Biochemist: The target is a lipocalin-like domain-containing protein from Bacteroidota: MKIKIILLTLCTTTFLACVRSPQIEETTVALKGTWQLLSATTLDKGKSTVIDFTKGNKRMIKIINDTHFAFLNHDLDTAKNSNDRFDAGGGRYKLAGNEYTEYLDFYKDKNWEGKTFNFKVSIHKDTLIQTGMEKVEAAGVDRVITEKYVRVKENLH

The starting design is a 91-residue minibinder: SDDDLGELTPDNARRLLQQQADNVRDDVRSEEADELVREAEEVLERAEDDPDIDELLRMLRKMYRYQKSLGPQHFIENYDAVERLLDQADQ

Predicted starting complex, target first:
Amino acid sequence: MKIKIILLTLCTTTFLACVRSPQIEETTVALKGTWQLLSATTLDKGKSTVIDFTKGNKRMIKIINDTHFAFLNHDLDTAKNSNDRFDAGGGRYKLAGNEYTEYLDFYKDKNWEGKTFNFKVSIHKDTLIQTGMEKVEAAGVDRVITEKYVRVKENLH
Amino acid sequence: SDDDLGELTPDNARRLLQQQADNVRDDVRSEEADELVREAEEVLERAEDDPDIDELLRMLRKMYRYQKSLGPQHFIENYDAVERLLDQADQ
Repeated sequence: MKIKIILLTLCTTTFLACVRSPQIEETTVALKGTWQLLSATTLDKGKSTVIDFTKGNKRMIKIINDTHFAFLNHDLDTAKNSNDRFDAGGGRYKLAGNEYTEYLDFYKDKNWEGKTFNFKVSIHKDTLIQTGMEKVEAAGVDRVITEKYVRVKENLH
Repeated sequence: SDDDLGELTPDNARRLLQQQADNVRDDVRSEEADELVREAEEVLERAEDDPDIDELLRMLRKMYRYQKSLGPQHFIENYDAVERLLDQADQ
């Protein structure tokens, strides 16, 4: 293909081909806010697993500010005689377009703490979908996970 | 024994295994989870007549490893007791 740098009289050019319209800038997902987990679906070697948060027996929220994420997970089933009904963690994140990277800086399980996880994120109205690979060899984890959240809305006075 | 499910006894292993089976049945939807719960319930049924601590421990470890693989979104019932009991079994 011969390019006329100055002249755009042809259907296609290397600088401006018929398919070389201006680059569409990637819009950063508006990820900040408070989100409540509805489900986590994992795929490992063709086997699907769903952890369901819609039954009211547990609740997980994720809070995302300008620099950090944090999650709070609480088992609400008071009939269980368990000492471990609360879990939390968090860390720094990066977001570029829809590419969301979590650095799990704080977590009680040392097999997970310090790991980096890369996800794709999308928001449709008040629904957040987060999908990515998780690999934590010491925990026996090697899977694709999809987390579905709904936005938690604060009442304003 | 009633005070510490983390002590390595056949009764504690049975109780913890029952809790893991119930927890996975209630919270986890997968073909693998269904198979593991079924296997655990068969082990528990046999233990009613003739407790075999090695069989109970093998099944409890299998359930524990599966649940650990589910990641931070999944609670393991009596997590500290399960870890202490299994750690003693490894000594």

How does it sit?

Structural biologist: All structures and binding effects here are computed predictions, not laboratory measurements. The binder's Asp27 pairs with target Lys58, while its Arg29 and Ser30 lie along target Val50 and Thr49. In another binder loop, Pro72 rests against target Tyr107 and Trp112, and Gln73 hydrogen-bonds to target Glu147. Each trial is compared with the baseline, the best design so far.

Biochemist: What does changing the binder's Asp27 to Glu do?

Structural biologist: The modelled interaction is essentially unchanged. This helix 1 residue keeps its salt bridge to target Lys58 and adds Arg85, but loses its hydrogen bond to Asn57 and approaches the target's negative Asp75. Asp stays.

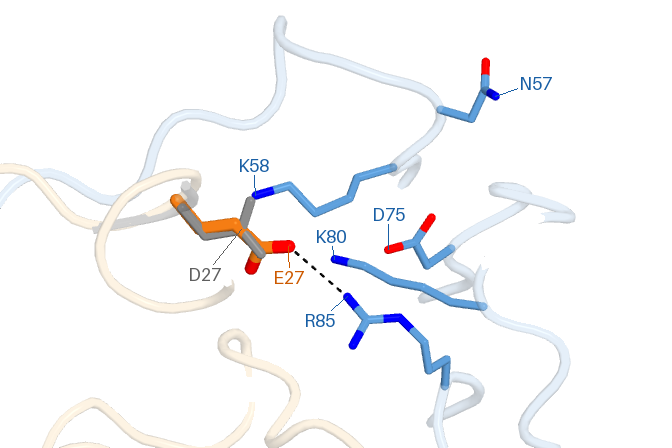
Asp27 to Glu, with the old side chain gray, the new one orange, and target residues including Asn57, Lys58 and Arg85 blue. Only one of the repeated predictions is pictured each time, with dashes for its possible hydrogen bonds; the text goes by what most predictions agree on, which may be fewer bonds.

Biochemist: And Leu70 to Ala with Phe75 to Gln?

Structural biologist: A large predicted loss. Leu70 in helix 3 had a backbone hydrogen bond to target Arg143, and loop residue Phe75 covered a target patch including Arg85 and Phe86. The binder now has no reliable placement, and neither substitution can be blamed alone.

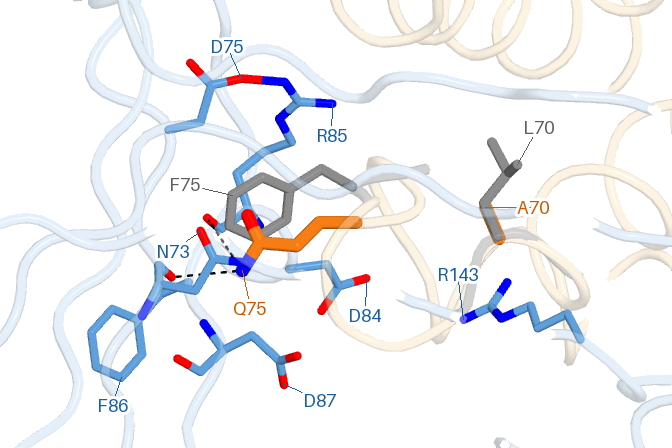
Leu70 to Ala and Phe75 to Gln, with target Arg85, Phe86 and Arg143.

Biochemist: What about Val28 to Asn with Ser30 to Asp?

Structural biologist: The modelled interface deteriorates. Loop position 28 loses its light contact, and position 30 trades target Thr49 for a salt bridge with Lys47. Between them, Arg29 loses its bonds to target Val50 and Asp52, suggesting that the loop shifts.

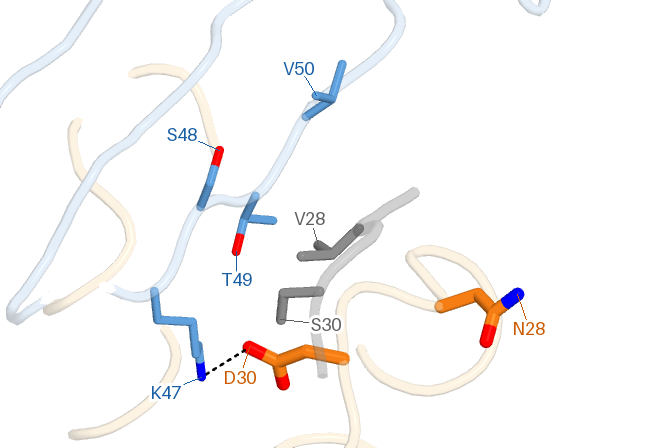
Val28 to Asn and Ser30 to Asp, with target Lys47, Thr49 and Val50.

Biochemist: Arg29 to Phe?

Structural biologist: Predicted binding holds level. The salt bridge to target Asp52 goes, but the packing and the backbone hydrogen bond to Val50 remain, so the charge seems dispensable.

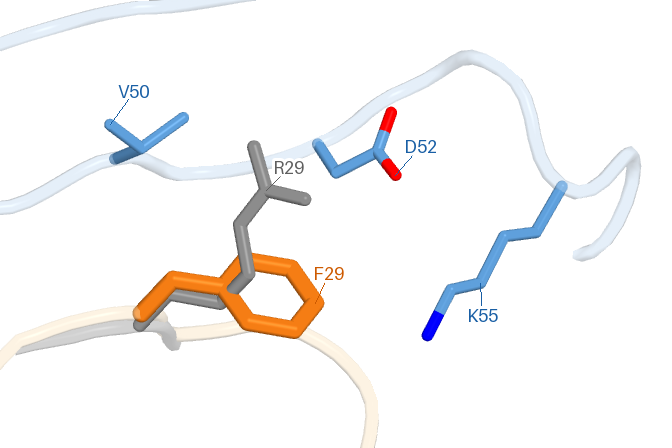
Arg29 to Phe, beside target Val50 and Asp52.

Biochemist: How does Asn23 to Gln fare?

Structural biologist: No real change is predicted. The longer amide in helix 1 drops the hydrogen bond to target Lys80, apparently at little cost.

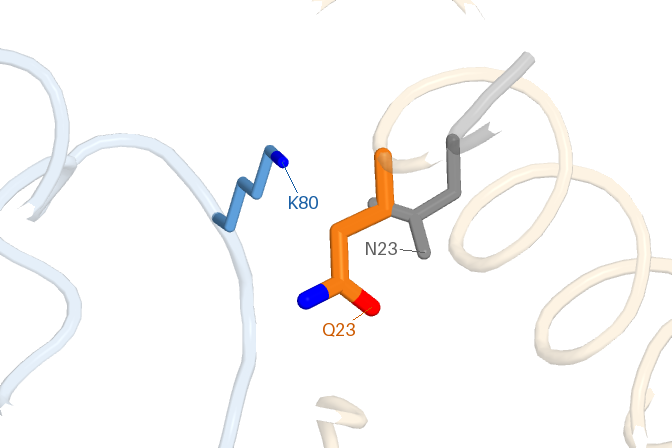
Asn23 to Gln, near target Lys80.

Biochemist: And Glu77 to Ala?

Structural biologist: That is a predicted gain, and it becomes the baseline. The loop glutamate paired with target Lys80 but sat near target Asp75. Alanine makes no lasting contact, so relief of repulsion may outweigh the lost salt bridge.

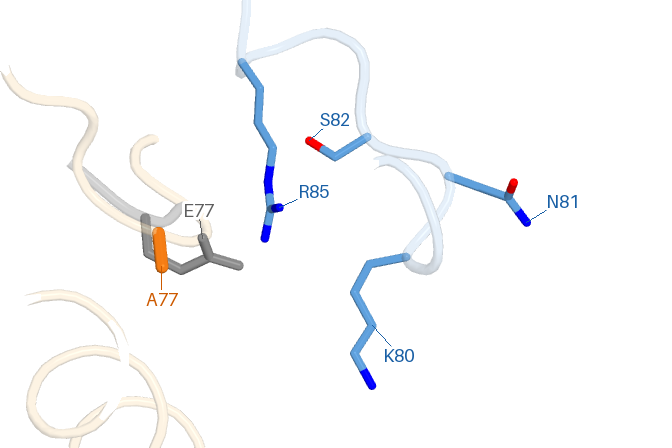
Glu77 to Ala, with target Lys80 and Arg85.

Biochemist: Leu85 to Ile?

Structural biologist: It is expected to neither help nor hurt. Neither side chain engages the target steadily from helix 4, although elsewhere binder Lys68 loses its salt bridge to target Asp109.

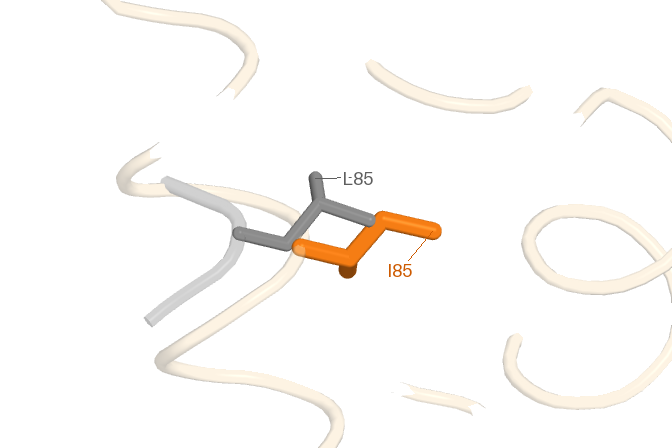
Leu85 to Ile, with no target residue close enough to show.

Biochemist: What happens with Tyr79 to Glu?

Structural biologist: The modelled interaction stays about the same. The helix 4 tyrosine only grazes target Asp84, and glutamate finds no steady partner. The baseline stands.

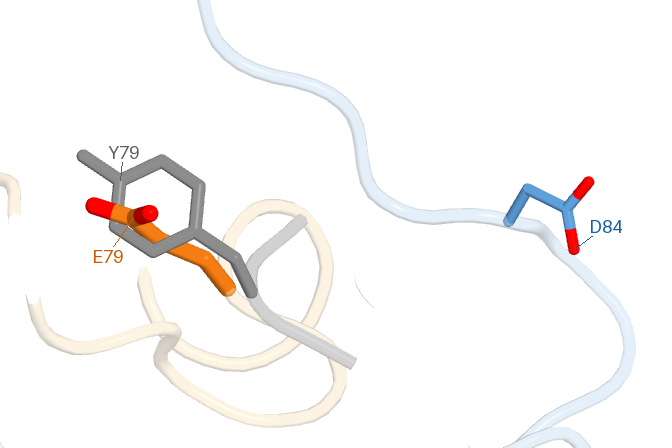
Tyr79 to Glu, near target Asp84.

Biochemist: And Phe75 to Ala?

Structural biologist: The modelled interface improves, and this substitution is kept. The ring touched target Asp75, Arg85 and Phe86, whereas alanine touches only Arg85. That arginine now also meets binder Asn23, Asp27 and Ala77, so removing bulk plausibly lets it settle against the binder.

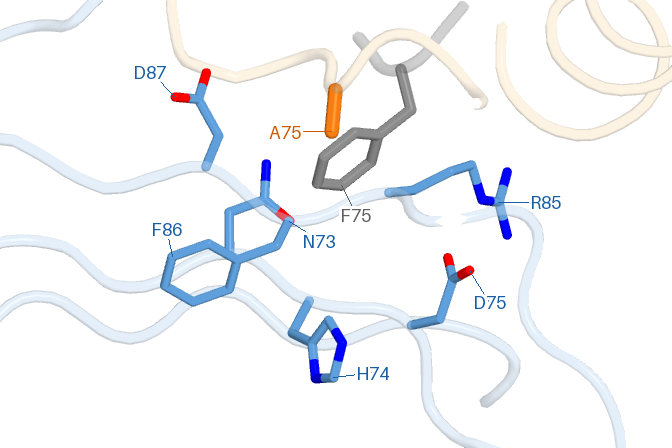
Phe75 to Ala, with target Asp75, Arg85 and Phe86.

Biochemist: What about Ser69 to Arg together with Tyr79 to Glu?

Structural biologist: The modelled interaction gets stronger, and both join the baseline. Position 69 in helix 3 keeps its backbone hydrogen bond to target Arg143. Tyr79 by now lies against target Lys108, and glutamate turns that contact into a salt bridge. Charge pairing may contribute, but Glu79 alone made little difference on an earlier baseline, so credit cannot be assigned.

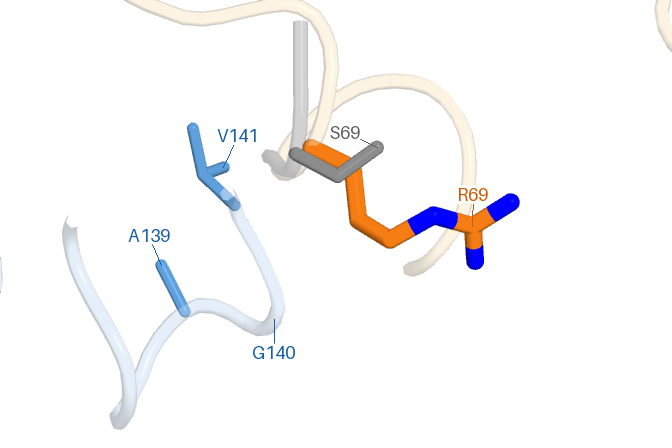
Ser69 to Arg, near target Ala139, Gly140 and Val141.

Biochemist: Asp27 to Glu with Gln73 to Arg?

Structural biologist: The prediction hardly moves, so neither is kept. Arg73 replaces a hydrogen bond with salt bridges to target Glu134 and Glu147, but nears the positive Arg143. Glu27 still pairs with target Arg85 while losing the bonds to Lys58 and Asn57. These effects may cancel.

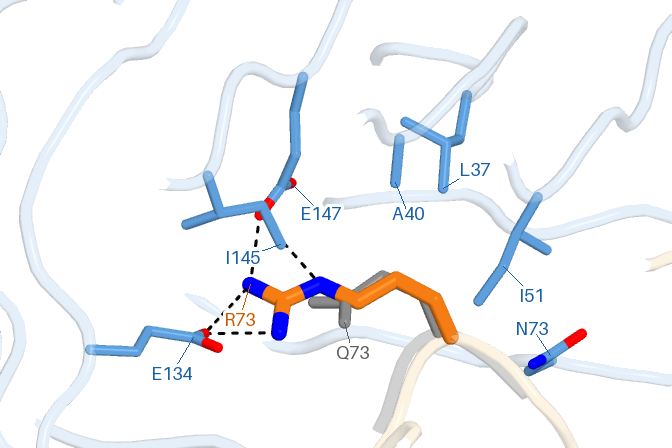
Gln73 to Arg, with target Leu37, Glu134 and Glu147.

Biochemist: And Asp27 to Lys?

Structural biologist: It is expected to hurt badly. Lysine keeps the backbone bond to target Asp52 and pairs with target Asp75, but forfeits the hydrogen bond to Asn57 and the salt bridges to Lys58 and Arg85. Since glutamate is tolerated, these basic neighbours appear to call for an acid.

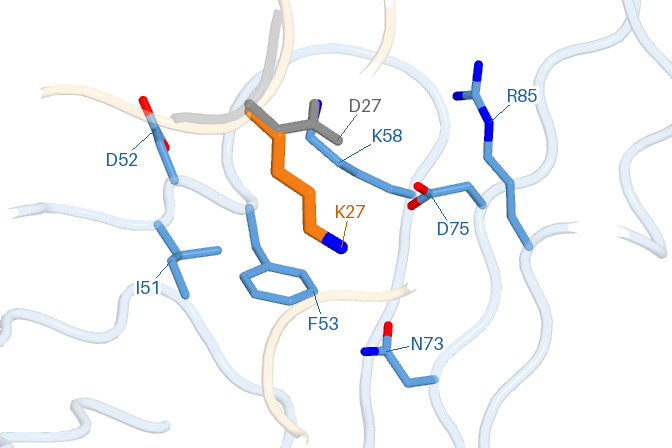
Asp27 to Lys, with target Asp52, Lys58, Asp75 and Arg85.

Biochemist: How about Asn78 to Thr?

Structural biologist: Predicted binding is much the same. This loop position goes from brushing target Asp84 to resting against it, while binder Asp27 loses its hydrogen bond to target Asn57. Asn78 stays.

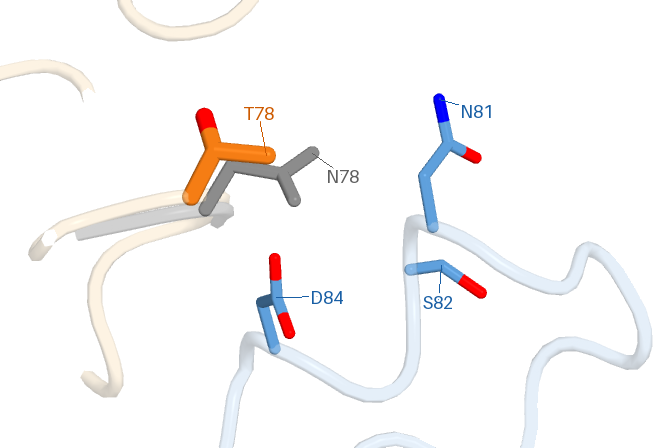
Asn78 to Thr, near target Ser82 and Asp84.

Biochemist: What comes of Ser30 to Asn with His74 to Ile?

Structural biologist: The modelled interface deteriorates sharply. Asn30 adds a hydrogen bond to target Thr49, and loop residue Ile74, like the histidine, makes only glancing contact. Binder Gln73 loses packing against target Leu37 and Glu147, but the contacts do not readily explain so large a drop.

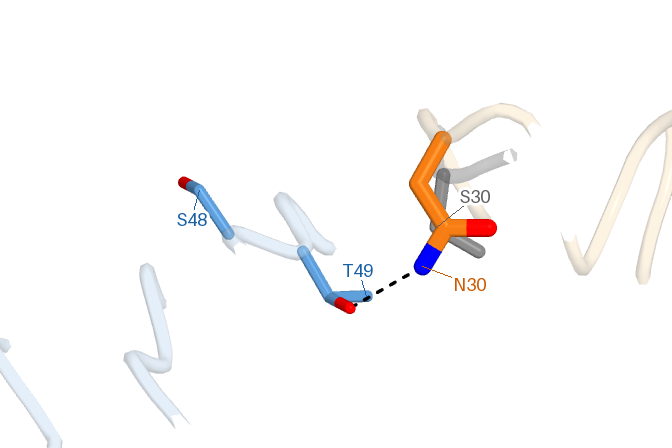
Ser30 to Asn, beside target Ser48 and Thr49.

Biochemist: Ser30 to Tyr?

Structural biologist: The predicted loss is large. Serine sat against target Thr49, whereas with tyrosine the binder's position becomes uncertain. The site may lack room for a ring.

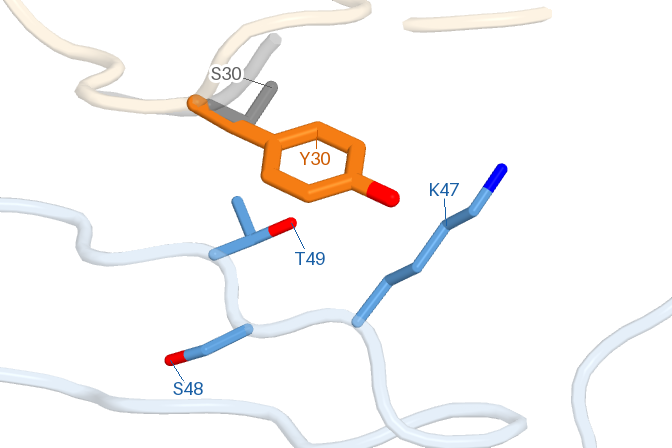
Ser30 to Tyr, with target Lys47, Ser48 and Thr49.

Biochemist: And Leu70 to Phe with Pro72 to Ala?

Structural biologist: The modelled interaction gets weaker. Phe70 reaches target Thr49 and Ile51 but gives up the backbone bond to Arg143. Ala72 still touches target Phe71, yet lacks proline's packing against Tyr107 and Trp112. Proline often sits well on aromatic rings, though this trial cannot separate the substitutions.

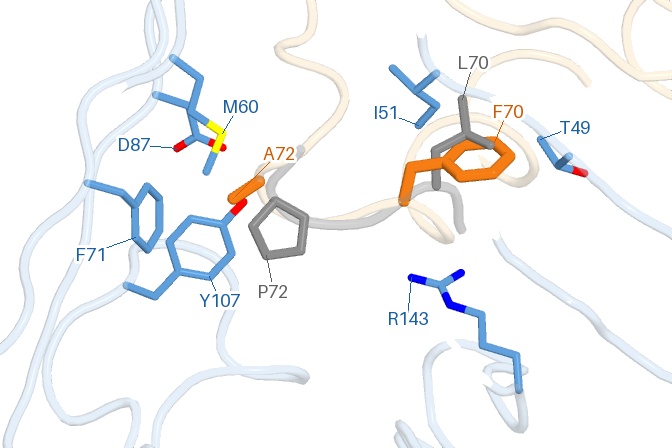
Leu70 to Phe and Pro72 to Ala, with target Ile51, Phe71, Tyr107 and Arg143.

Biochemist: What about Ile76 to Tyr?

Structural biologist: That is expected to hurt. The loop isoleucine skims target Asp84 and Arg85, and tyrosine skims only Arg85. Such faint contacts leave the result unexplained.

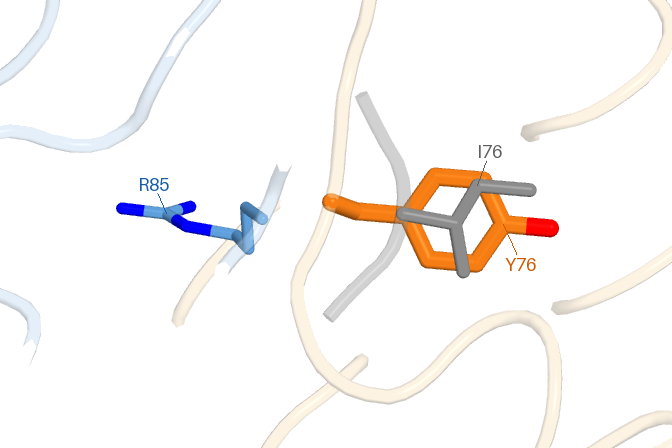
Ile76 to Tyr, near target Arg85.

Biochemist: Which design comes out best?

Structural biologist: The one carrying Ser69 to Arg, Phe75 to Ala, Glu77 to Ala and Tyr79 to Glu: SDDDLGELTPDNARRLLQQQADNVRDDVRSEEADELVREAEEVLERAEDDPDIDELLRMLRKMYRYQKRLGPQHAIANEDAVERLLDQADQ

It shows a large predicted gain over the start, with a confidently modelled interface.

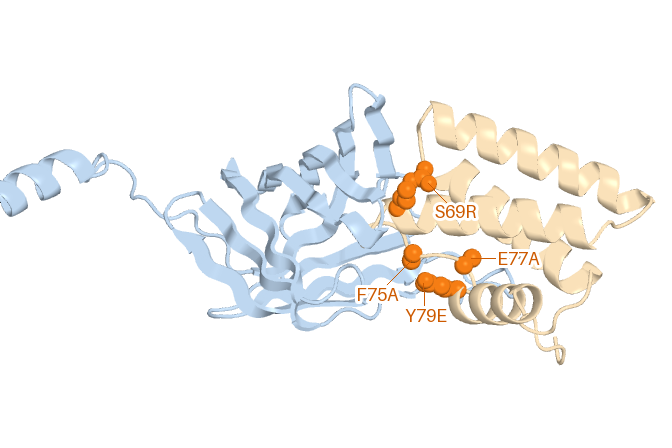
The final complex, with the target pale blue, the binder pale orange and side chains that differ from the start as orange spheres.

Biochemist: So what does this target want from a binder?

Structural biologist: The predictions favor an acid at binder position 27, facing target Lys58 and Arg85, and small alanines at 75 and 77, which seem to make room for that arginine. They also favor Arg69 and Glu79 in combination, the latter pairing with target Lys108.

The best model keeps binder Ser30 against target Thr49, Pro72 against the target's aromatic rings, and Gln73 bonded to target Glu147. Backbone hydrogen bonds link binder positions 27 and 29 to target Asp52 and Val50, and positions 69 and 70 to target Arg143.

The predictions argue against lysine at 27 and tyrosine at 30 or 76. Keeping the binder's Val28, Leu70, Pro72 and His74 also looks prudent, though their substitutions appear only in pairs.